# Nanobody variants against a DUF3263 domain-containing protein

The target is a DUF3263 domain-containing protein from Mycobacteriales.

Target sequence: MDTHAGSKLDEMVDFEAKWYRLGGGPSDEIHDRFGMSDRTFFTELNDLMSDGAKFGEIAPEELAVMRAVIRRRLWLAR

Starting nanobody, numbered sequentially along the chain: QVQLQESGGGLVQAGGSLRLSCAASGNTFGIEPMGWYRQAPGKEREFVASIFITGITFYADSVKGRFTISRDNAKNTVYLQMNSLKPEDTAVYYCAVLKAEGWSTGNVKFYWGQGTQVTVSS

A model of the two together, with the target as the first chain:
Amino acid sequence: MDTHAGSKLDEMVDFEAKWYRLGGGPSDEIHDRFGMSDRTFFTELNDLMSDGAKFGEIAPEELAVMRAVIRRRLWLAR
Amino acid sequence: QVQLQESGGGLVQAGGSLRLSCAASGNTFGIEPMGWYRQAPGKEREFVASIFITGITFYADSVKGRFTISRDNAKNTVYLQMNSLKPEDTAVYYCAVLKAEGWSTGNVKFYWGQGTQVTVSS
Repeated sequence: MDTHAGSKLDEMVDFEAKWYRLGGGPSDEIHDRFGMSDRTFFTELNDLMSDGAKFGEIAPEELAVMRAVIRRRLWLAR
Repeated sequence: QVQLQESGGGLVQAGGSLRLSCAASGNTFGIEPMGWYRQAPGKEREFVASIFITGITFYADSVKGRFTISRDNAKNTVYLQMNSLKPEDTAVYYCAVLKAEGWSTGNVKFYWGQGTQVTVSS
């Protein structure tokens, strides 16, 4: 396993922490920066949130919105 | 495609107020969040405020308590009421929307307006 897998996930979390307040990152930026489809990107973030991972210093009430945004983006990507 | 038209920028003295508007026209289906970013000379574009179709709002810490975002969903128009303006608020303010482009592609595209200059003199 690549010892740096966590740093890519950290970058994905940091990216989405900047974008969730406007509905999540744009599809073309996700593809360009991470080489991922929306489906893959938001699936990994959804799994990370389900495992109780921290999302920086986002307040608990804002985390609920972030979860809703991620699930909305997965629905759009289905 | 969608077009965004900002208005309401200008020159104002510190402590003053401005109200920005941004109307979306064209193919407006699939617009959900609308918001504002700003860019000062030599700085990166930064988030200011957003509002979801449900009415949930977000603000950057630097503008909380001074700026109020609102929207008219029937007109696809977002407003930014800016009070207690400071010289640090001087920037080009960009309207931004996130729009789903199709049913099965998952393609969500970000649209920017041309920007409106806000200048706050000390």

All structures and outcomes here are computed predictions, untested by experiment.

## F52E/L98V/G106T/V108Y

In the binder's CDR2, F52 rests against target R21, G23 and V69. In CDR3, L98 contacts target G23 and P26, G106 hydrogen-bonds through its backbone to target S27 and L76, and V108 bonds likewise to S27 while touching R73.

Predicted binding is much weaker than for the starting design, which is kept. No reliable binding pose emerges. Putting a charge where a ring met the target may be costly, but the other replacements could also be responsible.

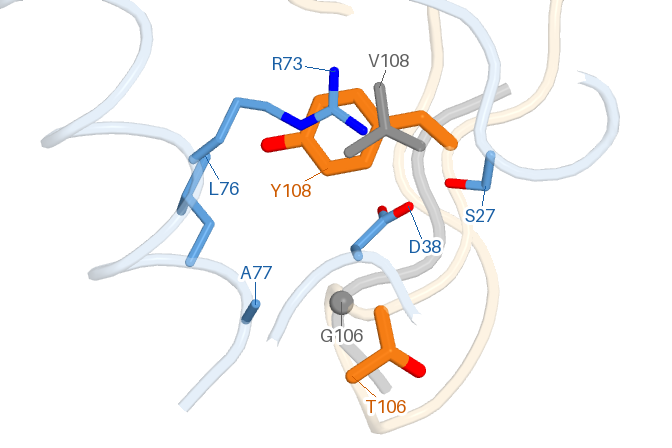
V108Y and G106T near target S27, R73 and L76, with old side chains gray, new ones orange and target residues blue. These views use one predicted model apiece and draw its polar contacts as dashes; the discussion ignores those that don't recur across predictions.

## P33E/A100V/F110R

Binder P33, in CDR1, touches target L22. In CDR3, A100 has no lasting contact, and F110 lies against target W19, L22 and P26.

This variant is expected to be a much weaker binder and is dropped. Its placement is uncertain, perhaps because two charged side chains now face a largely nonpolar patch.

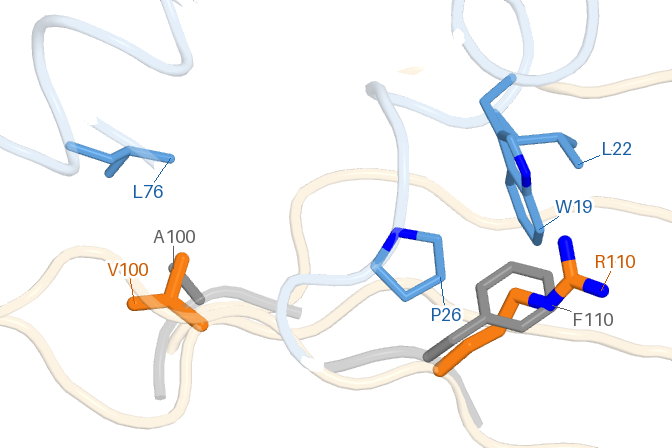
F110R and A100V near target W19, L22, P26 and L76.

## V108F

Binder V108 hydrogen-bonds to target S27 through its backbone and leans on R73.

Predicted binding is essentially unchanged, so the starting design stays. Phenylalanine preserves these contacts and also reaches target L76. There appears to be room for a ring, though filling it brings no clear gain.

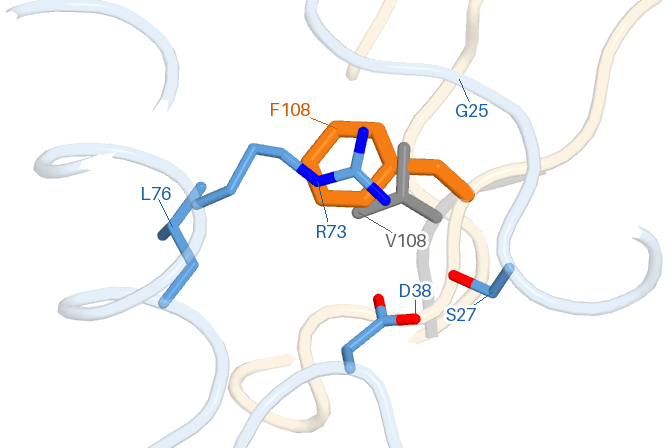
V108F near target S27, R73 and L76.

## S50N/Y59F/V108I

In CDR2, S50 hydrogen-bonds to the backbone of target R21, and the backbone of Y59 also bonds to that arginine. V108 sits by target S27 and R73.

The combination is expected to hurt and is not kept. Without a dependable pose the cause is unclear, although asparagine may be too long to reproduce the serine's bond.

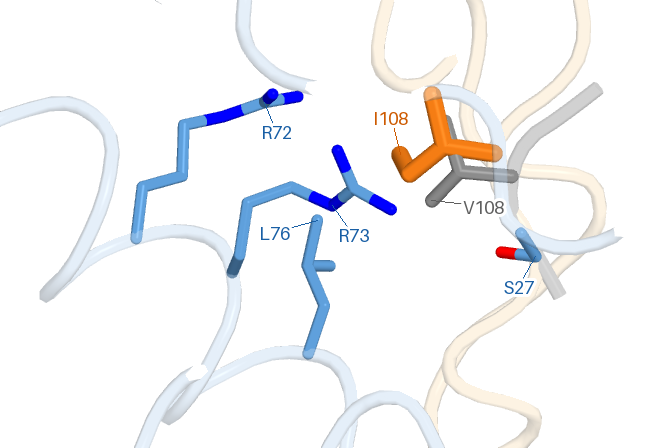
V108I near target S27, R72, R73 and L76.

## S50E/F58M/L98Q/F110M

Binder S50 bonds to target R21, and F58, also in CDR2, contacts target Y20, R21 and V65. L98 and F110 together cover target W19, L22, G23 and P26.

Predicted binding is far weaker, and the variant is discarded. It has no well-defined pose. Glutamate could crowd the R21 backbone, and glutamine could be too polar for position 98, but neither is tested alone.

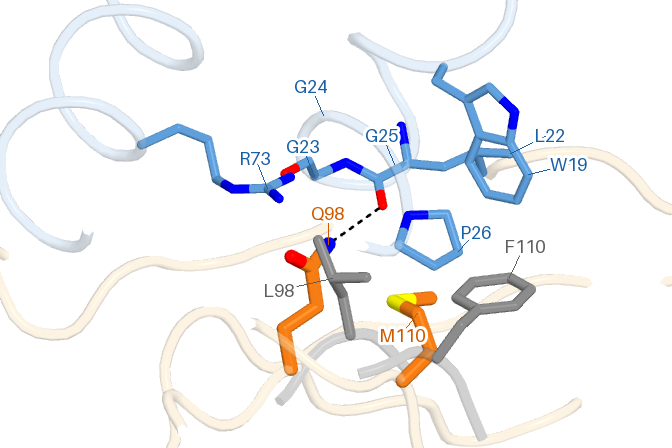
L98Q and F110M near target W19, L22, G23 and P26.

## S50R/L98V/N107Y

Binder S50 bonds to the backbone of target R21, L98 meets target G23 and P26, and N107 in CDR3 only grazes target S27.

These replacements are expected to hurt badly, leaving the starting design in place. No trustworthy pose is found. One possibility is that a long, positive arginine fits poorly in a serine's space beside the target's own arginine.

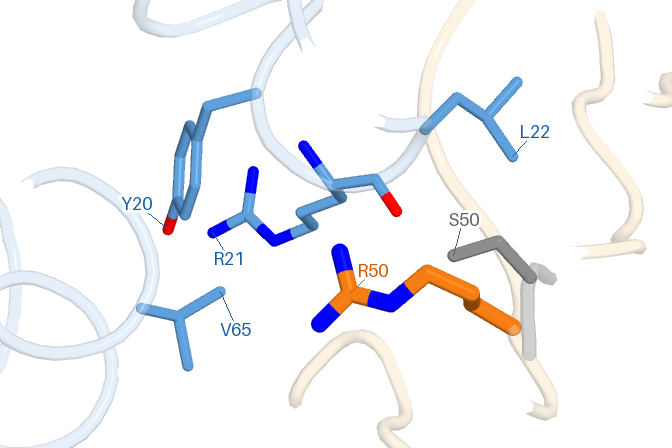
S50R near target Y20, R21, L22 and V65.

## L98Y

Binder L98 lies against target G23 and P26.

The variant is expected to be a weaker binder and is set aside. Tyrosine keeps G23 but trades P26 for target R73. Binder Y37 gains contacts with target K18 and W19, and N107 settles against S27, while G106 loses its hydrogen bonds to target S27 and L76. The rigid ring seems to shift how CDR3 sits.

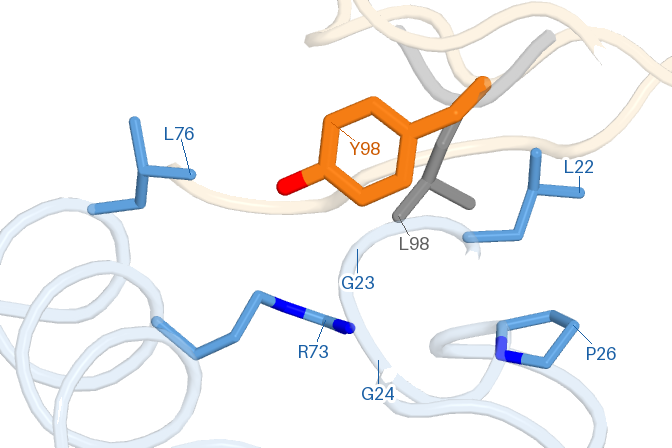
L98Y near target G23, P26, R73 and L76.

## P33L/F52H/W103G/V108E

Binder P33 touches target L22, and F52 contacts target R21, G23 and V69. In CDR3, W103 brushes target R78, while V108 adjoins S27 and R73.

Predicted binding is much weaker, so nothing is carried forward. The pose is unresolved. Glycine may loosen CDR3, and histidine and glutamate make nonpolar contact positions more polar, but their effects cannot be separated.

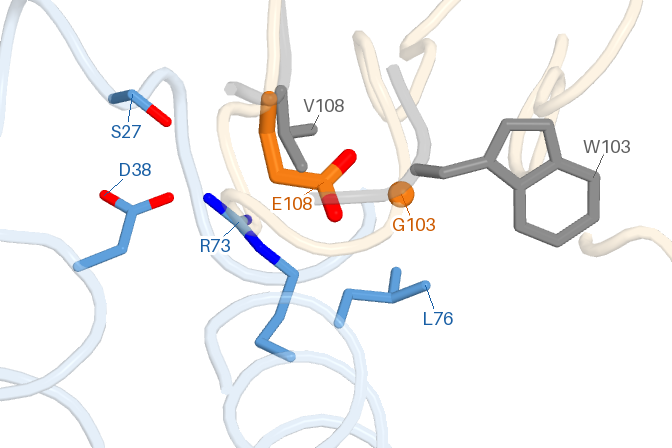
V108E and W103G near target S27, D38, R73 and L76.

## F58N/L98M/V108F/F110L

Binder F58 contacts target Y20, R21 and V65. In CDR3, L98 meets target G23 and P26, V108 meets S27 and R73, and F110 meets W19, L22 and P26.

This variant is expected to be a much stronger binder and becomes the best design so far. N58 retains only target R21. M98 now lies on target L22 and P26, L110 keeps W19 and P26, and F108 adds L76 while holding its bonds to S27. A flexible methionine beside a smaller leucine may fit this target loop better. V108F made little difference alone, so the gain probably involves the other replacements or their combination.

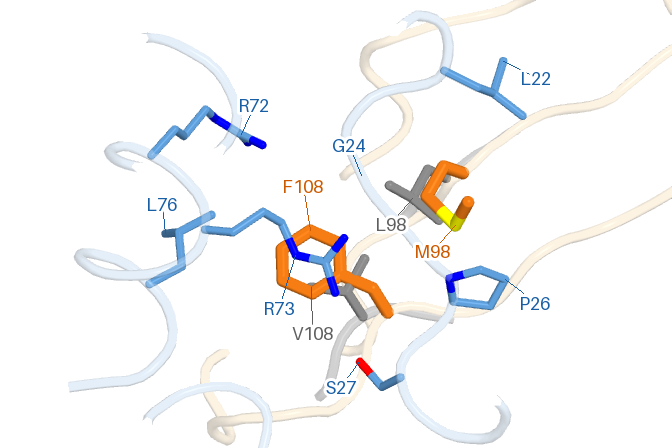
V108F and L98M near target L22, P26, S27, R73 and L76.

## F52W/M98L/F108V/L110R

Binder F52 rests on target R21, G23 and V69. M98 covers target L22 and P26, F108 meets S27, R73 and L76, and L110 touches W19 and P26.

Predicted binding is weaker than for the best design so far, which is retained. W52 holds only target V69, L98 only G23, and V108 loses L76. R110 keeps leucine's contacts, adds target L22 and forms a salt bridge with E29, and binder A100 reaches L76. Arginine can therefore be accommodated at 110, but its gains apparently fail to offset the lost packing.

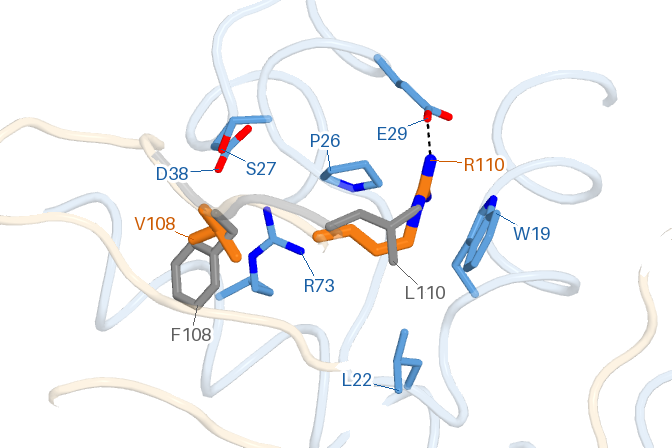
F108V and L110R near target W19, P26, S27, E29 and R73.

## T54D

Binder T54, in CDR2, makes no persistent contact with the target.

The replacement is expected neither to help nor to hurt, and is not adopted. Aspartate also stays clear of the target, which probably explains why its charge matters little.

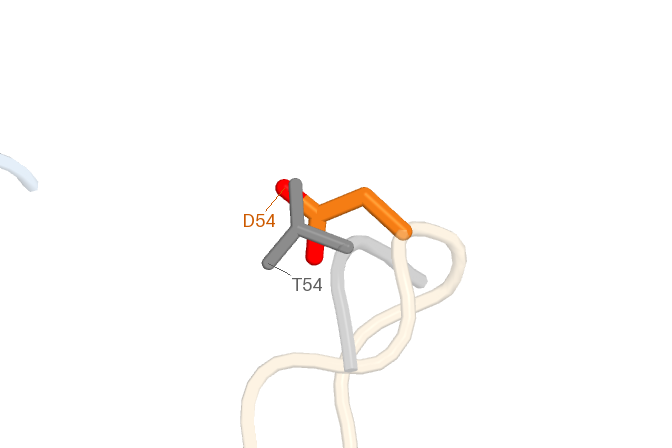
T54D, with no target residue close enough to be drawn.

## F52Y

Binder F52 sits against target R21, G23 and V69.

Predicted binding stays about the same, and phenylalanine remains. Tyrosine only skims target Y20 through G23 and V69. Binder Y37 gains a hydrogen bond to the backbone of target K18, while binder E32 loses its salt bridge to target R72. These changes may roughly cancel.

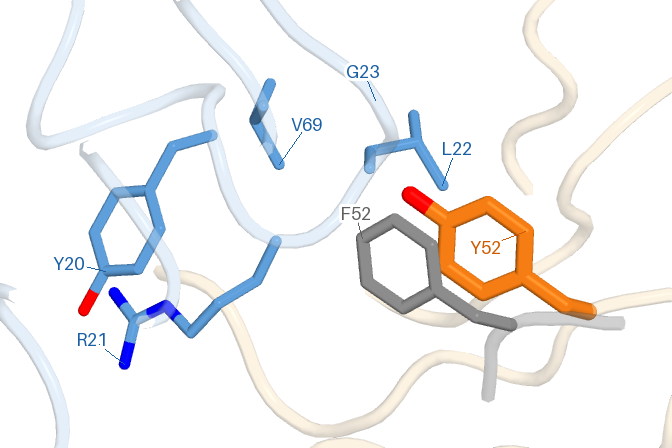
F52Y near target Y20, R21, L22, G23 and V69.

## T105S

Binder T105, in CDR3, lightly touches target L76 and A77.

The variant is expected to bind about as well as the best design so far and is not taken up. Serine makes the same faint contacts, suggesting that threonine's methyl group contributes little here.

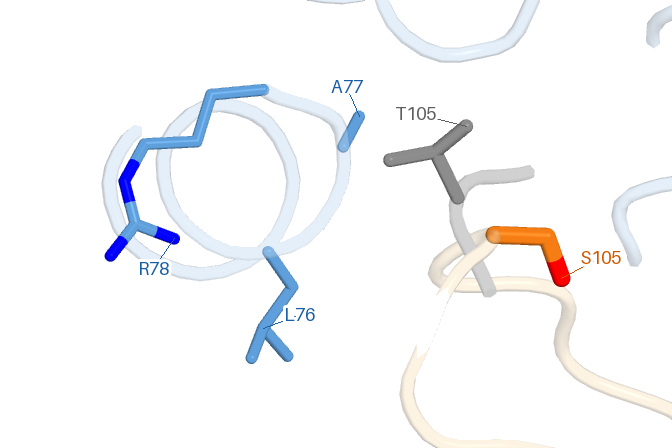
T105S near target L76, A77 and R78.

## S50T

Binder S50 hydrogen-bonds to the backbone of target R21.

Adding a methyl group here is expected to hurt, so serine stays. Threonine keeps the bond and also presses against target R21 and L22. Those extra contacts may represent crowding, consistent with the poorer predictions for every variant with a larger residue at 50.

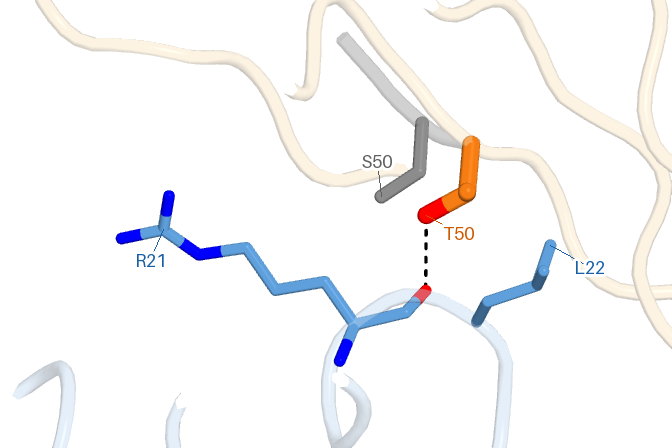
S50T near target R21 and L22.

## V97I

Binder V97, at the base of CDR3, has no regular contact with the target.

Predicted binding is stronger, making this the best design so far. Isoleucine itself only brushes target L22, but neighboring M98 gains contacts with target W19 and G25. The benefit is probably indirect, with the larger side chain adjusting how the loop presents its methionine.

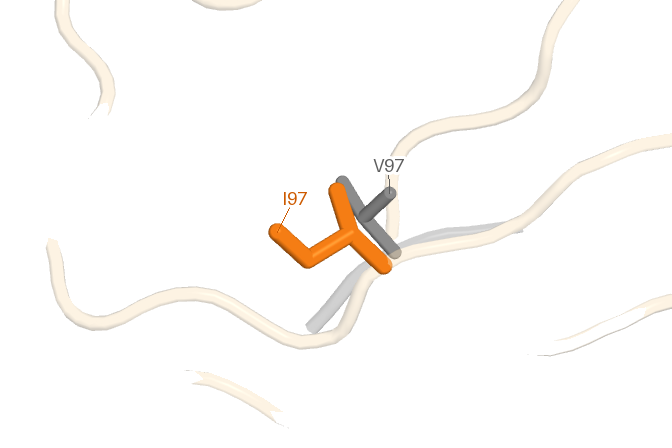
V97I, with no target residue near enough to be shown.

## F52A/T105I/L110Y

In the updated design, binder F52 contacts target R21, G23, V65 and V69. T105 touches target L76 and hydrogen-bonds to its backbone, and L110 rests on target W19.

The result is expected to be a far weaker binder and is dropped. No credible pose remains. Alanine removes a broad ring contact and isoleucine removes a hydroxyl, either of which might contribute, as might the bulkier tyrosine.

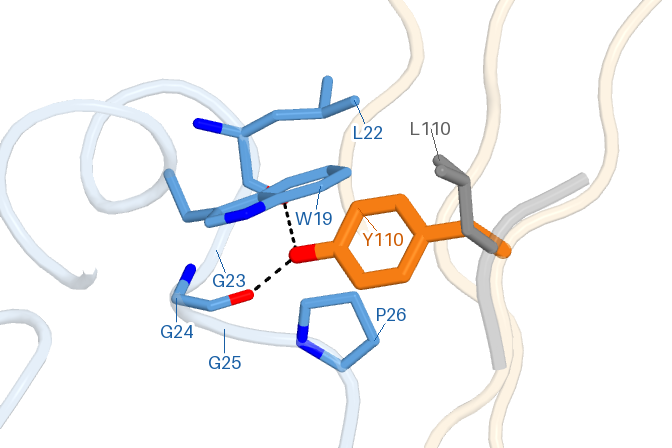
L110Y near target W19, L22 and P26.

## E32Y/M34I/A96L/T105I

In CDR1, E32 forms a salt bridge with target R72. Binder M34 and A96 graze target L22, and T105 bonds to and touches target L76.

Predicted binding falls sharply, and the variant is rejected. Y32 has no lasting contact, I105 only skims L76, and I34 still grazes L22. L96 now presses on L22, while binder Y37 leaves it and bonds to the backbone of target K18. Binder F52 loses target G23. Losing the salt bridge and the L76 hydrogen bond plausibly contributes.

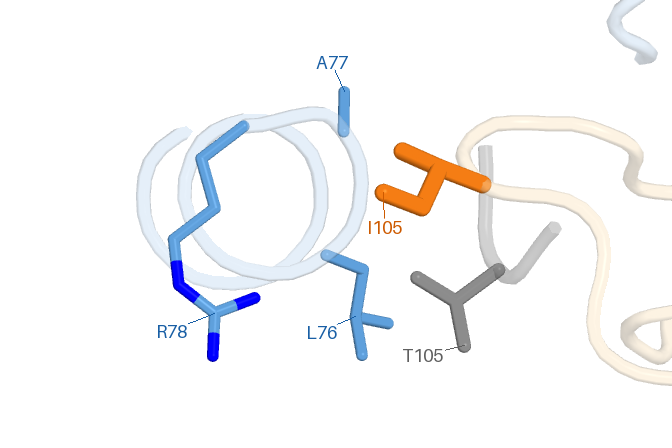
T105I near target L76, A77 and R78.

## A96F/M98Q/N107K

In CDR3, A96 brushes target L22, M98 spreads across target W19, L22 and G24 through P26, and N107 lightly touches target S27 and D38.

This set is expected to hurt greatly and is not kept. F96 meets L22 and K107 meets S27, while Q98 exchanges methionine's packing for hydrogen bonds to the backbone of L22 and G24. Binder F47 and L110 gain target L22 and I56 gains V65, but P33 loses L22 and T105 no longer packs against L76. The new hydrogen bonds may be a poor substitute for nonpolar coverage, and F96 may displace its neighbors.

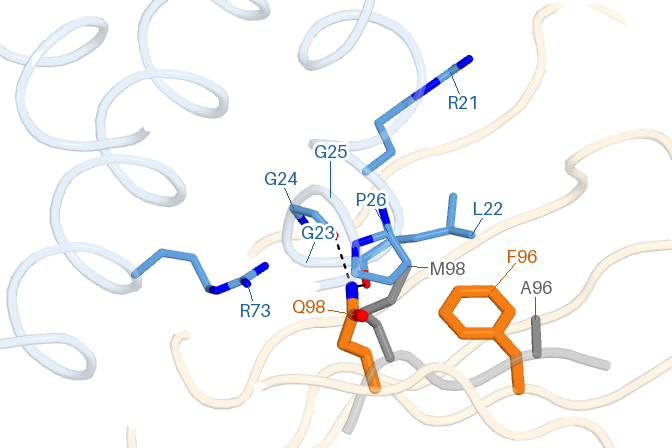
M98Q and A96F near target L22, G24, G25 and P26.

## P33A/F52Y/I53W

Binder P33 touches target L22, and F52 contacts target R21, G23, V65 and V69. Next to it in CDR2, I53 has no stable contact.

The variant is expected to be a stronger binder and is adopted. A33 keeps L22, and Y52 keeps the ring's contacts while adding a hydrogen bond to the backbone of target Y20. W53 and E32 both pack against target R72, although M98 loses W19. Tryptophan suits arginine's flat, charged end, which may help. F52Y alone was neutral in an earlier design, and no single replacement can be credited.

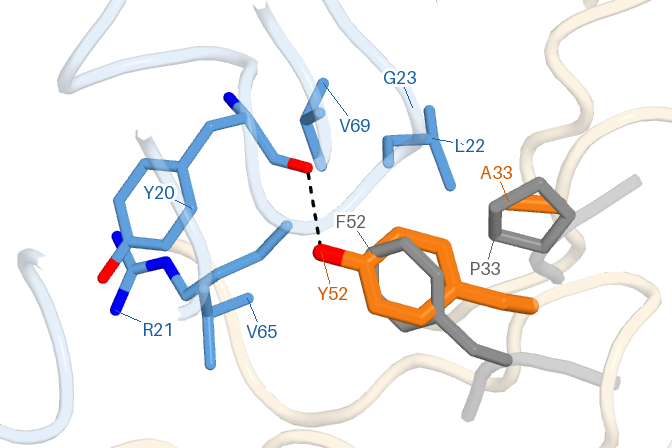
F52Y and P33A near target Y20, R21, L22, V65 and V69.

## The final design

The best design overall carries P33A/F52Y/I53W/F58N/V97I/L98M/V108F/F110L. It has a confidently modelled interface and is expected to be a much stronger binder than the starting design.

Final sequence: QVQLQESGGGLVQAGGSLRLSCAASGNTFGIEAMGWYRQAPGKEREFVASIYWTGITNYADSVKGRFTISRDNAKNTVYLQMNSLKPEDTAVYYCAIMKAEGWSTGNFKLYWGQGTQVTVSS

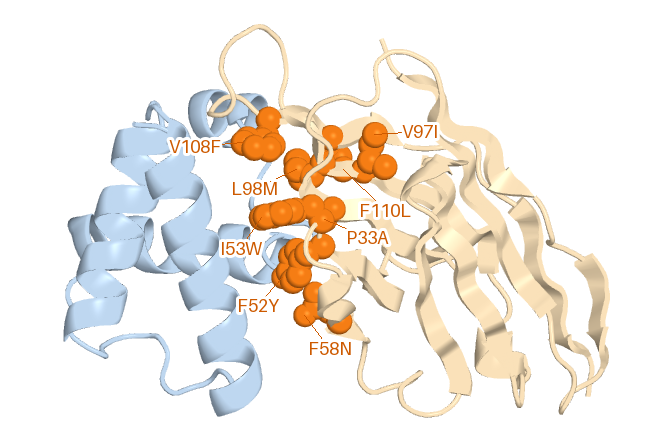
The final complex, with the target pale blue, the binder pale orange and side chains that differ from the start as orange spheres.

## What this target wants from a binder

The predictions favor nonpolar coverage of the target stretch from W19 to P26. Binder A33 and framework Y37 meet L22, M98 lies across L22, G25 and P26, and L110 covers W19 and P26. Flexible methionine at 98, supported by isoleucine at 97, is the preferred arrangement.

Around target Y20 and R21, they favor a small serine at binder 50 and phenylalanine or tyrosine at 52, which also reaches target V65 and V69. S50 and N58 bond to the R21 backbone, and framework F47 lies against that arginine.

On the target's helices, the favored design pairs R72 with acidic E32 and aromatic W53. Binder N107 and the backbone of 108 bond to target S27, while valine or phenylalanine at 108 rests on R73. Binder D61 remains near the like-charged target E62, a possible repulsion that no variant tests.

The clearest things to avoid are tyrosine at 98 and even a slightly larger side chain at 50, each expected to hurt on its own. Combined replacements also argue, less firmly, against glutamine at 98, bulk at 96, isoleucine at 105, loss of the acid at 32, and moving away from phenylalanine or tyrosine at 52.